# Mutating a minibinder against a DUF86 domain-containing protein

The target, a DUF86 domain-containing protein: MKDDRVYLQHIVECLDAIADYTSEGRDRFLADRKTQKATLRDLQELAESTQRRSSELKGRHADLPWAAITGFRNVLVHDYLGISLSRVWDITQRDLPTLRAAVVLMLAETQSRGPTG

The starting binder: MSTEEKISRALMLVDFGISMAEYAANNDDDDSEDIKEAAKKLWKEIEKVLKKNLGEKKAEEYKKEYYSFLQ

In silico complex, binder last:
């Protein structure tokens, strides 16, 4: 059985890990290859998990950028070295909090639809 | 959804779309064409939100950056 909650929980875990990796600031992120690789890895896993949610959930949240996340995932898989690290930083700081808020709402919906939370 | 939330989501689309466009500009494979087309389709959605909430002048500034990689 494919359960949206499993994928949504994994997305939140990835978002929280990325927040931790980037917590020491932009200059540290741009200088530390281990931090960069960990962030890019978790961004890829996050993007893959968004692709595995049900069509029903996607339909209820059609205002979310599902196609853009899929496109971004393809960039990460094919040329992680070709992506601008400065742009990755901007995404982690500007965009991931917005995504997290949306995923938390989705989690609350899937839990309220289950018999027990 | 508040106007601020709409703008934040539109700017997220700009960031993802520019990443897609940069990839397509630097690579010449079958996936780069699909990514380029996805970025173009994404801009139609972005432009509507930016024009409504930030005005045409600001939306045009973002468009210039966005399309700098799609030529």
């Amino acid at each position: 059985m494919k359960d949206d909650r499993v994928y949504l929980q994994h997305i939140v875990e990835c978002l929280d890990a990325i927040a931790d990796y980037t917590s020491e600031g932009r200059d540290r992120f741009l200088a530390d290859r281990k931090t960069q690789k960990a962030t890019l890895r978790d961004l890829q896993e996050l993007a893959e998990s968004t692709q595995r949610r049900s069509s029903e959930l996607k339909g209820r949240h059609a205002d979310l950028p599902w196609a853009a996340i899929t496109g971004f995932r393809n960039v990460l898989v094919h040329d992680y070295l070709g992506i601008s690290l400065s742009r990755v930083w901007d995404i982690t700081q500007r965009d991931l909090p917005t995504l997290r808020a949306a995923v938390v709402l989705m989690l609350a919906e899937t839990q309220s639809r289950g018999p027990t939370g | 959804m508040s106007t601020e939330e709409k703008i934040s989501r539109a700017l997220m689309l700009v960031d993802f779309g520019i990443s897609m466009a940069e990839y397509a500009a630097n690579n010449d494979d079958d996936d780069s064409e699909d990514i380029k087309e996805a970025a173009k389709k994404l801009w139609k959605e972005i432009e509507k939100v930016l024009k409504k909430n930030l005005g045409e002048k600001k939306a045009e500034e973002y468009k210039k950056e966005y399309y700098s990689f799609l030529q």

The site is mostly helical. The target's P65, A68, I69, F72, V75 and I91 form a nonpolar surface, bordered by D63, H78, D79, R87, R94 and D95. The binder meets it mainly with its first helix.

Nothing here is measured; every structure and every effect on binding is a model's prediction. Each mutant is made from, and compared with, the working design, the best one so far.

## R to A at position 9

The binder's R9, on the first helix, forms a salt bridge with the target's D63. I'm curious: does alanine leave the target bound more firmly?

No, less firmly, by prediction, and the mutant has no reliable pose. Alanine probably lacks the reach and charge to engage this edge.

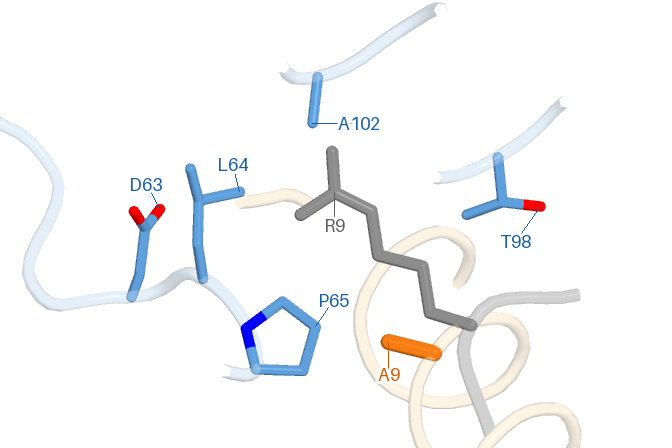
R to A at position 9 near the target's D63, L64 and P65, with the old side chain gray, the new one orange and target residues blue. Here and below, any dashes link polar atoms that lie close in one sampled model; some don't hold up in repeat predictions, and the text doesn't count them.

## F to R at position 16

In the middle of that helix, F16 rests against the target's A68, I69, F72 and I91. Would you call arginine better, worse or a tie?

Worse, the model says, and it cannot place the binder with confidence. Burying a charge among nonpolar side chains is probably costly.

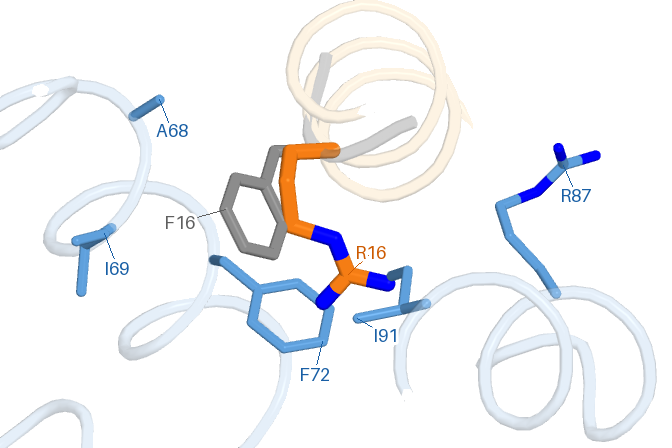
F to R at position 16, overlaid on the earlier pose, with the target's A68, I69, F72 and I91.

## M to I at position 20

One turn along, M20 touches the target's G71. Which way does binding move with isoleucine?

Upward, in the prediction, and this becomes the working design. I20 keeps G71 and adds the target's F72 and V75, so a branched side chain seems to fill this spot better. The binder's R9 also settles against the target's D63 and L64, and its S19 against R87.

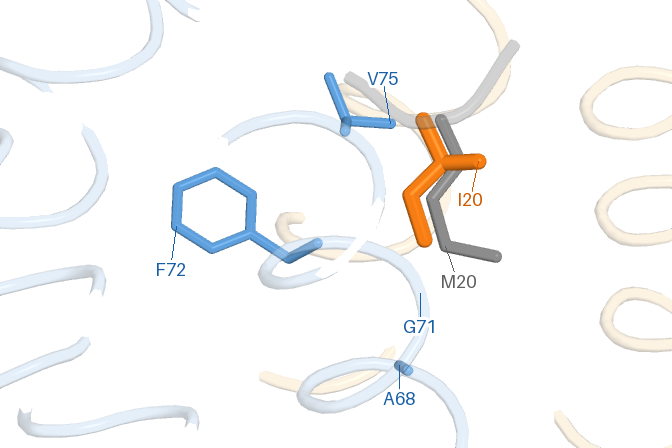
M to I at position 20, with the target's G71, F72 and V75.

## F to L at position 16

Return to F16, lying on the target's A68, I69, F72 and I91. Does leucine hold the target more firmly?

No, predicted binding is far weaker. L16 touches the same residues, though the binder's Y23 loses its hydrogen bond to the target's D79. Being nonpolar is apparently not enough; the broad, flat ring may fill the space better.

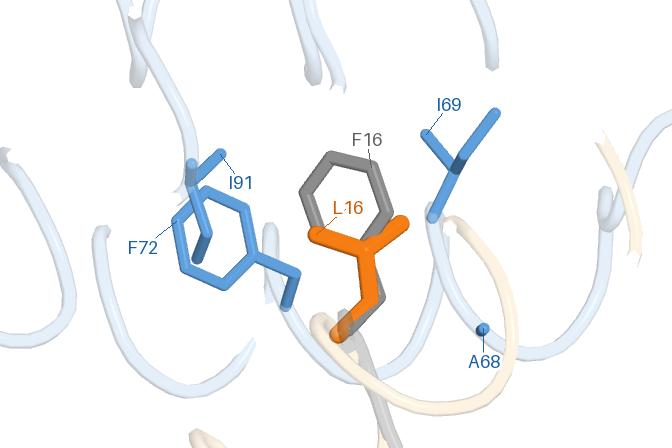
F to L at position 16, with the target's A68, I69, F72 and I91.

## Y to N at position 66

Y66, on the binder's third helix, has no lasting contact with the target. Is asparagine better, worse or a tie?

Worse, as modelled. N66 makes a backbone hydrogen bond with the target's R87 and another bond with R94, and the binder's M12 gains L64. But the binder's D29 and D31 lose their hydrogen bonds to the target's H78, and its L42 leaves A67. The binder may shift, giving up more than it gains.

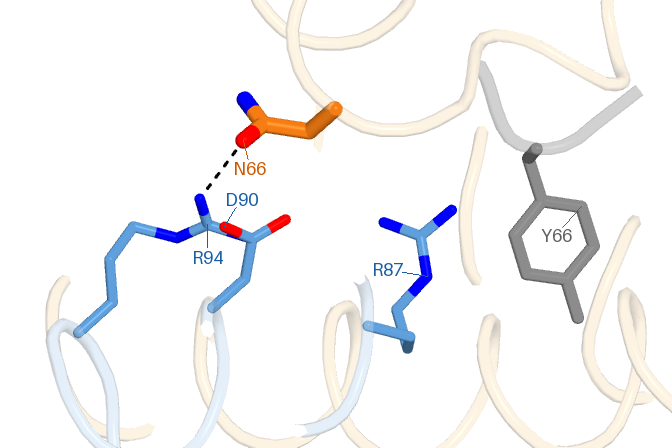
Y to N at position 66, with the old binder overlaid on the new pose, near the target's R87, D90 and R94.

## Y to D at position 23

Late in the first helix, Y23 lies against the target's V75, H78, D79 and G82, hydrogen bonding to H78 and D79. Where does aspartate take binding?

Steeply downward, by prediction, with no dependable pose. Aspartate gives up the ring's packing and is probably repelled by D79.

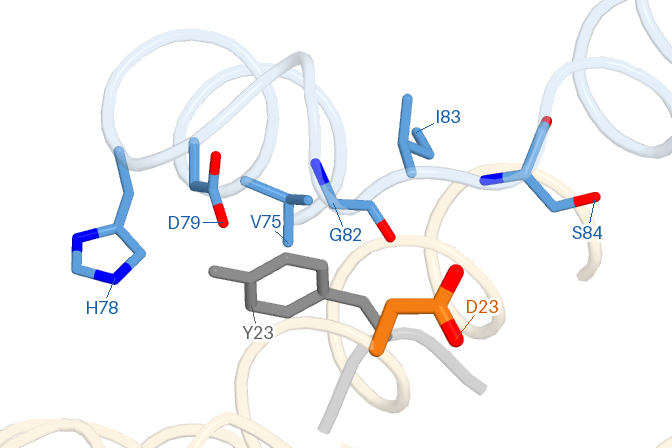
Y to D at position 23, overlaid on the earlier pose, with the target's V75, H78, D79 and G82.

## F to H at position 16

Consider F16 again, among the target's A68, I69, F72 and I91. What do you think: does histidine give a firmer hold?

No, the computed hold is far weaker and the pose uncertain. Histidine is aromatic but smaller and polar. Taken with arginine and leucine, it suggests this spot wants a ring both large and nonpolar.

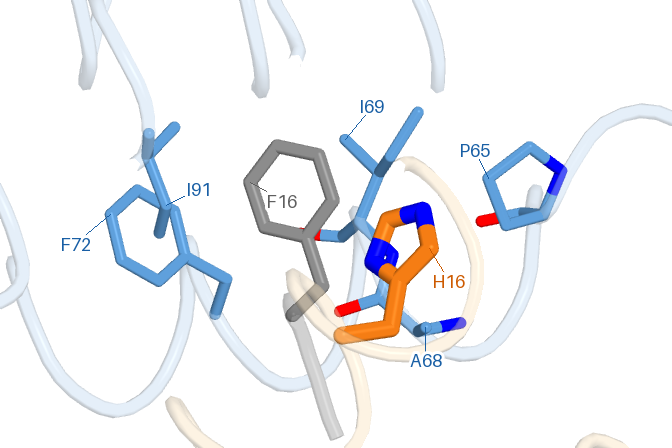
F to H at position 16, overlaid on the earlier pose, with the target's A68, I69, F72 and I91.

## R to F at position 9

R9 now leans on the target's D63 and L64 and keeps its salt bridge to D63. How would you rate phenylalanine: better, worse or a tie?

Far worse in the model, which finds no convincing placement. Since neither alanine nor a bulky ring serves, this edge may prefer a long, flexible side chain with a polar tip.

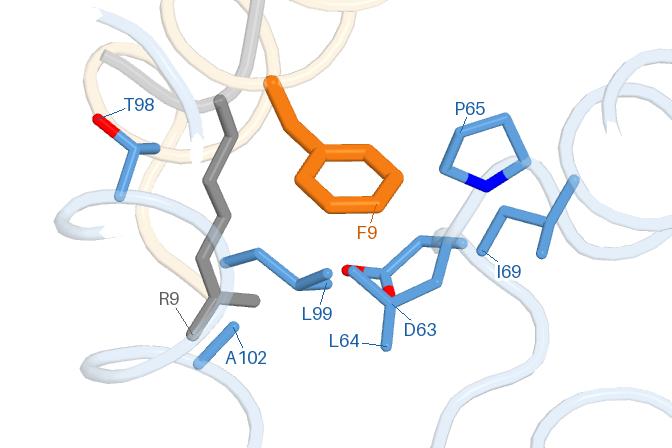
R to F at position 9, with the target's D63, L64 and P65.

## D to V at position 31

On the second helix, D31 touches the target's H78 and hydrogen bonds to it. In which direction does valine move binding?

Sharply downward, it is predicted, leaving the pose in doubt. Valine's side chain cannot hydrogen bond, and it may also suit the start of a helix less well than aspartate.

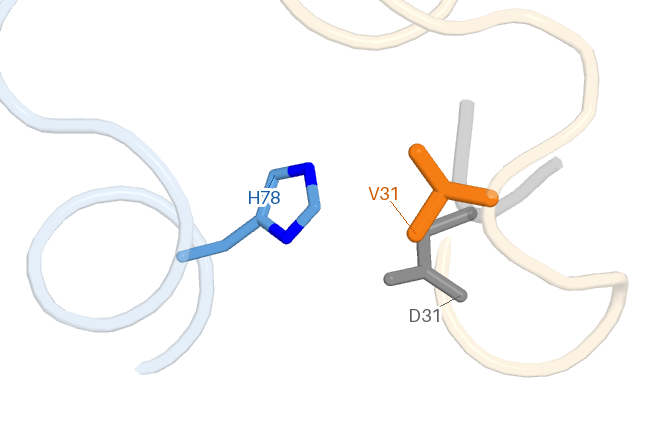
D to V at position 31, overlaid on the earlier pose, with the target's H78.

## L to F at position 42

Farther along that helix, L42 sits on the target's A67 and A68. Is the target bound more firmly with phenylalanine?

No, less firmly, according to the model. F42 keeps only A68, and the binder's I20 loses the target's V75. The larger ring may prop the two surfaces apart.

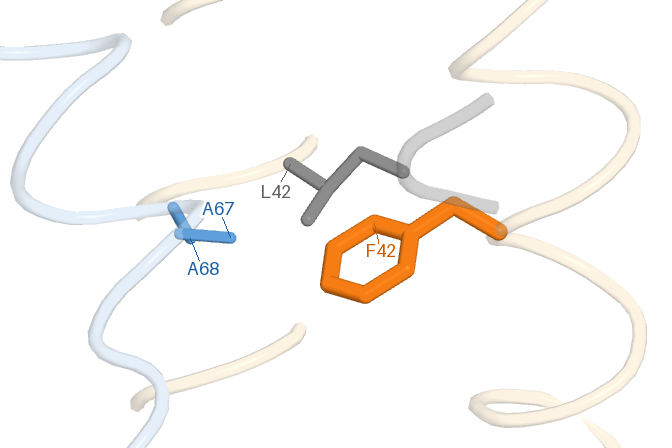
L to F at position 42, with the target's A67 and A68.

## D to E at position 15

D15, on the first helix, forms a salt bridge with the target's R94 while touching the like-charged D95. Is glutamate better, worse or a tie?

Far worse, by prediction, and without a trustworthy pose. The charge is unchanged, so length is the likely trouble: an extra carbon could misalign the bridge or push the acid toward D95.

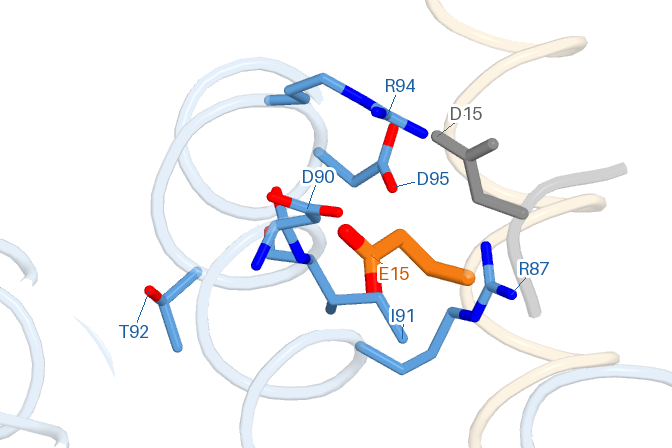
D to E at position 15, overlaid on the earlier pose, with the target's R94 and D95.

## N to D at position 27

N27, in the loop after the first helix, only grazes the target's D79 and G82. Which way does binding go with aspartate?

Far downward in the calculation, with no settled pose. Such light contact hardly explains this, but the new negative charge may repel the target's D79 and the binder's own acidic loop.

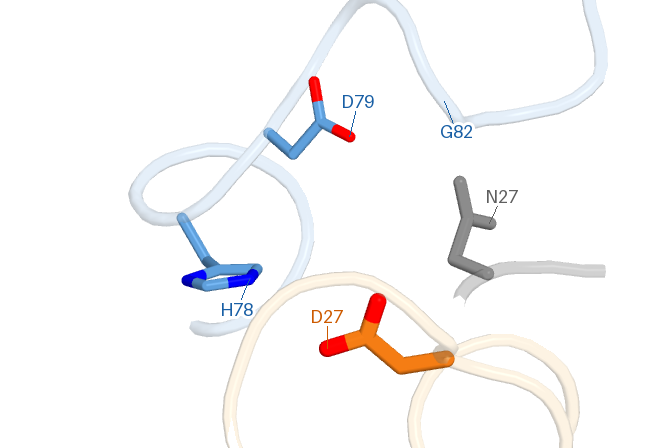
N to D at position 27, overlaid on the earlier pose, with the target's H78, D79 and G82.

## I to M at position 35

I35, on the second helix, just brushes the target's V75 and H78. I wonder, does methionine tighten the hold?

No, the model expects a looser one. M35 reaches the target's N74 and V75, but the binder's I20 loses F72 and V75, and its Y23 loses the hydrogen bond to D79. The longer chain may crowd out more valuable contacts.

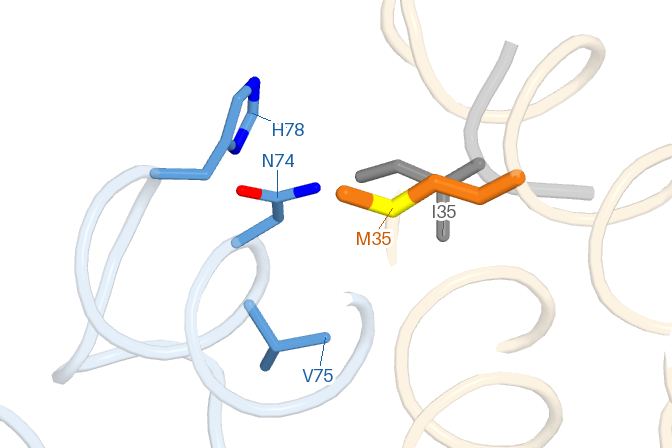
I to M at position 35, with the target's N74, V75 and H78.

## M to S at position 12

M12, on the first helix, lies among the target's P65, D95, T98 and L99. Does serine come out better, worse or tied?

Far worse, as computed, and the binder has no reliable placement. A short, polar side chain probably leaves this hollow empty.

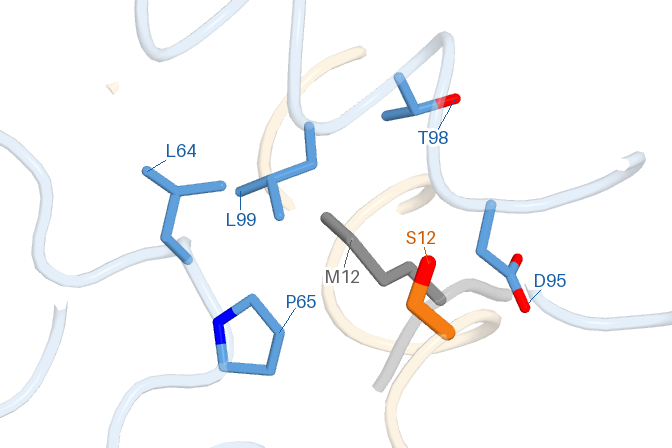
M to S at position 12, overlaid on the earlier pose, with the target's P65, D95, T98 and L99.

## S to D at position 19

S19, on the same helix, touches the target's F72 and R87. Does binding rise, fall or stay flat with aspartate?

It is predicted to fall a long way, and the pose becomes doubtful. R87 might offer a salt bridge, but burying a larger, charged group beside F72 likely costs more.

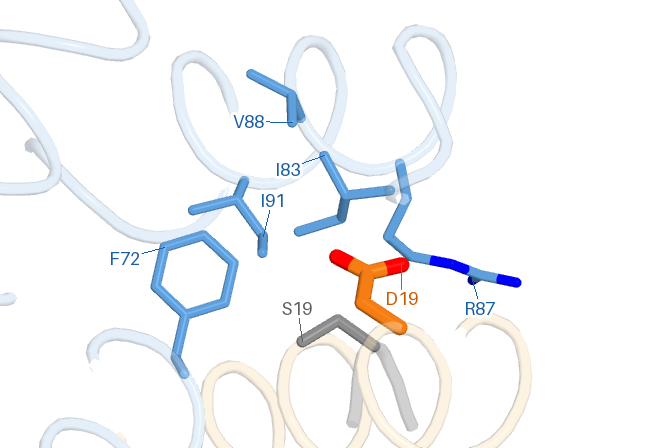
S to D at position 19, overlaid on the earlier pose, with the target's F72, R87 and I91.

## L to A at position 13

L13, also on the first helix, rests on the target's P65. Do you expect a firmer hold with alanine?

The prediction is yes, far firmer, and this becomes the working design. A13 still touches P65, while the binder's R9 loses its salt bridge to the target's D63, so the contacts do not explain the gain. Perhaps a smaller side chain lets the helix seat more comfortably.

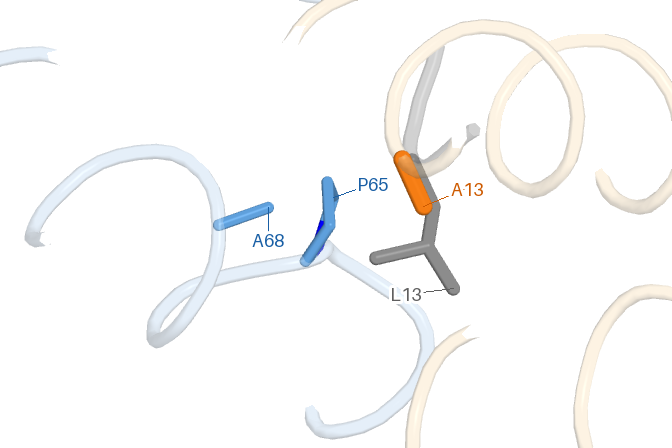
L to A at position 13, with the target's P65 and A68.

## Q to D at position 71

The binder's Q71, at its C terminus, makes no sustained contact with the target. Is aspartate better, worse or a tie?

A tie, by prediction, so the working design stands. D71 likewise stays clear of the target, which probably explains why its charge matters little.

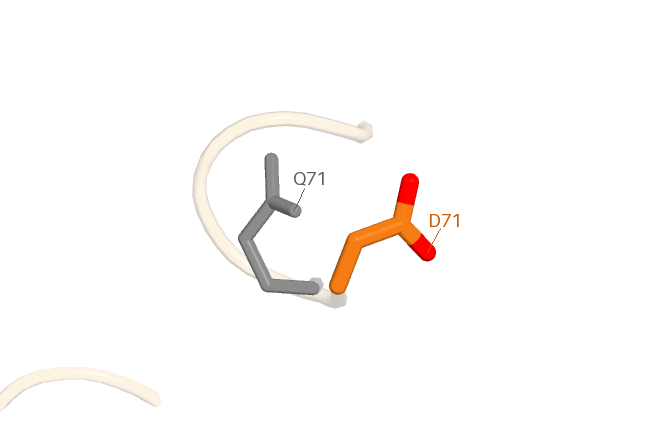
Q to D at position 71, with no target residue near enough to draw.

## What this target wants from a binder

The best design carries two mutations, M to I at position 20 and L to A at position 13. It is predicted to bind far better than the start, with a confidently modelled interface.

Its sequence: MSTEEKISRALMAVDFGISIAEYAANNDDDDSEDIKEAAKKLWKEIEKVLKKNLGEKKAEEYKKEYYSFLQ

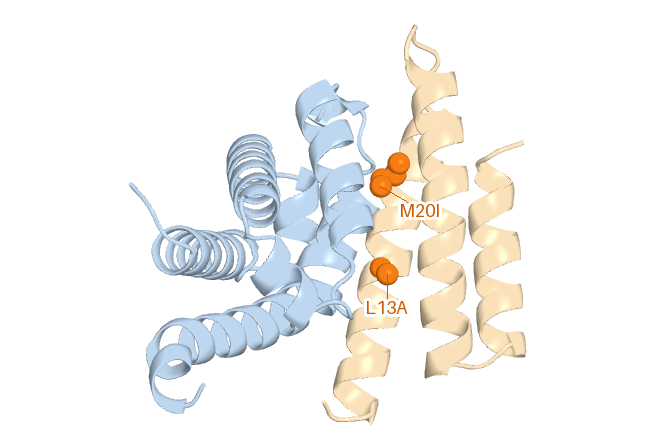
The final complex, with the target pale blue, the binder pale orange and the side chains changed from the start as orange spheres.

The predictions favor a first helix fitted closely to the target's nonpolar surface. On the binder, that means a long nonpolar side chain at position 12, a small one at 13, phenylalanine at 16, a small uncharged one at 19 and isoleucine at 20. Y23 adds packing and hydrogen bonds at the target's H78 and D79.

Around this core, they favor the binder's short D15 opposite the target's R94, neutral N27 by G82, D31 by H78 and L42 on A67 and A68. Arginine is preferred at binder position 9, though its salt bridge appears dispensable.

They argue against charge in the nonpolar center, new acids near the target's D79, and larger or longer side chains at binder positions 35 and 42. A new contact seems worth little when it displaces those already holding the binder in place.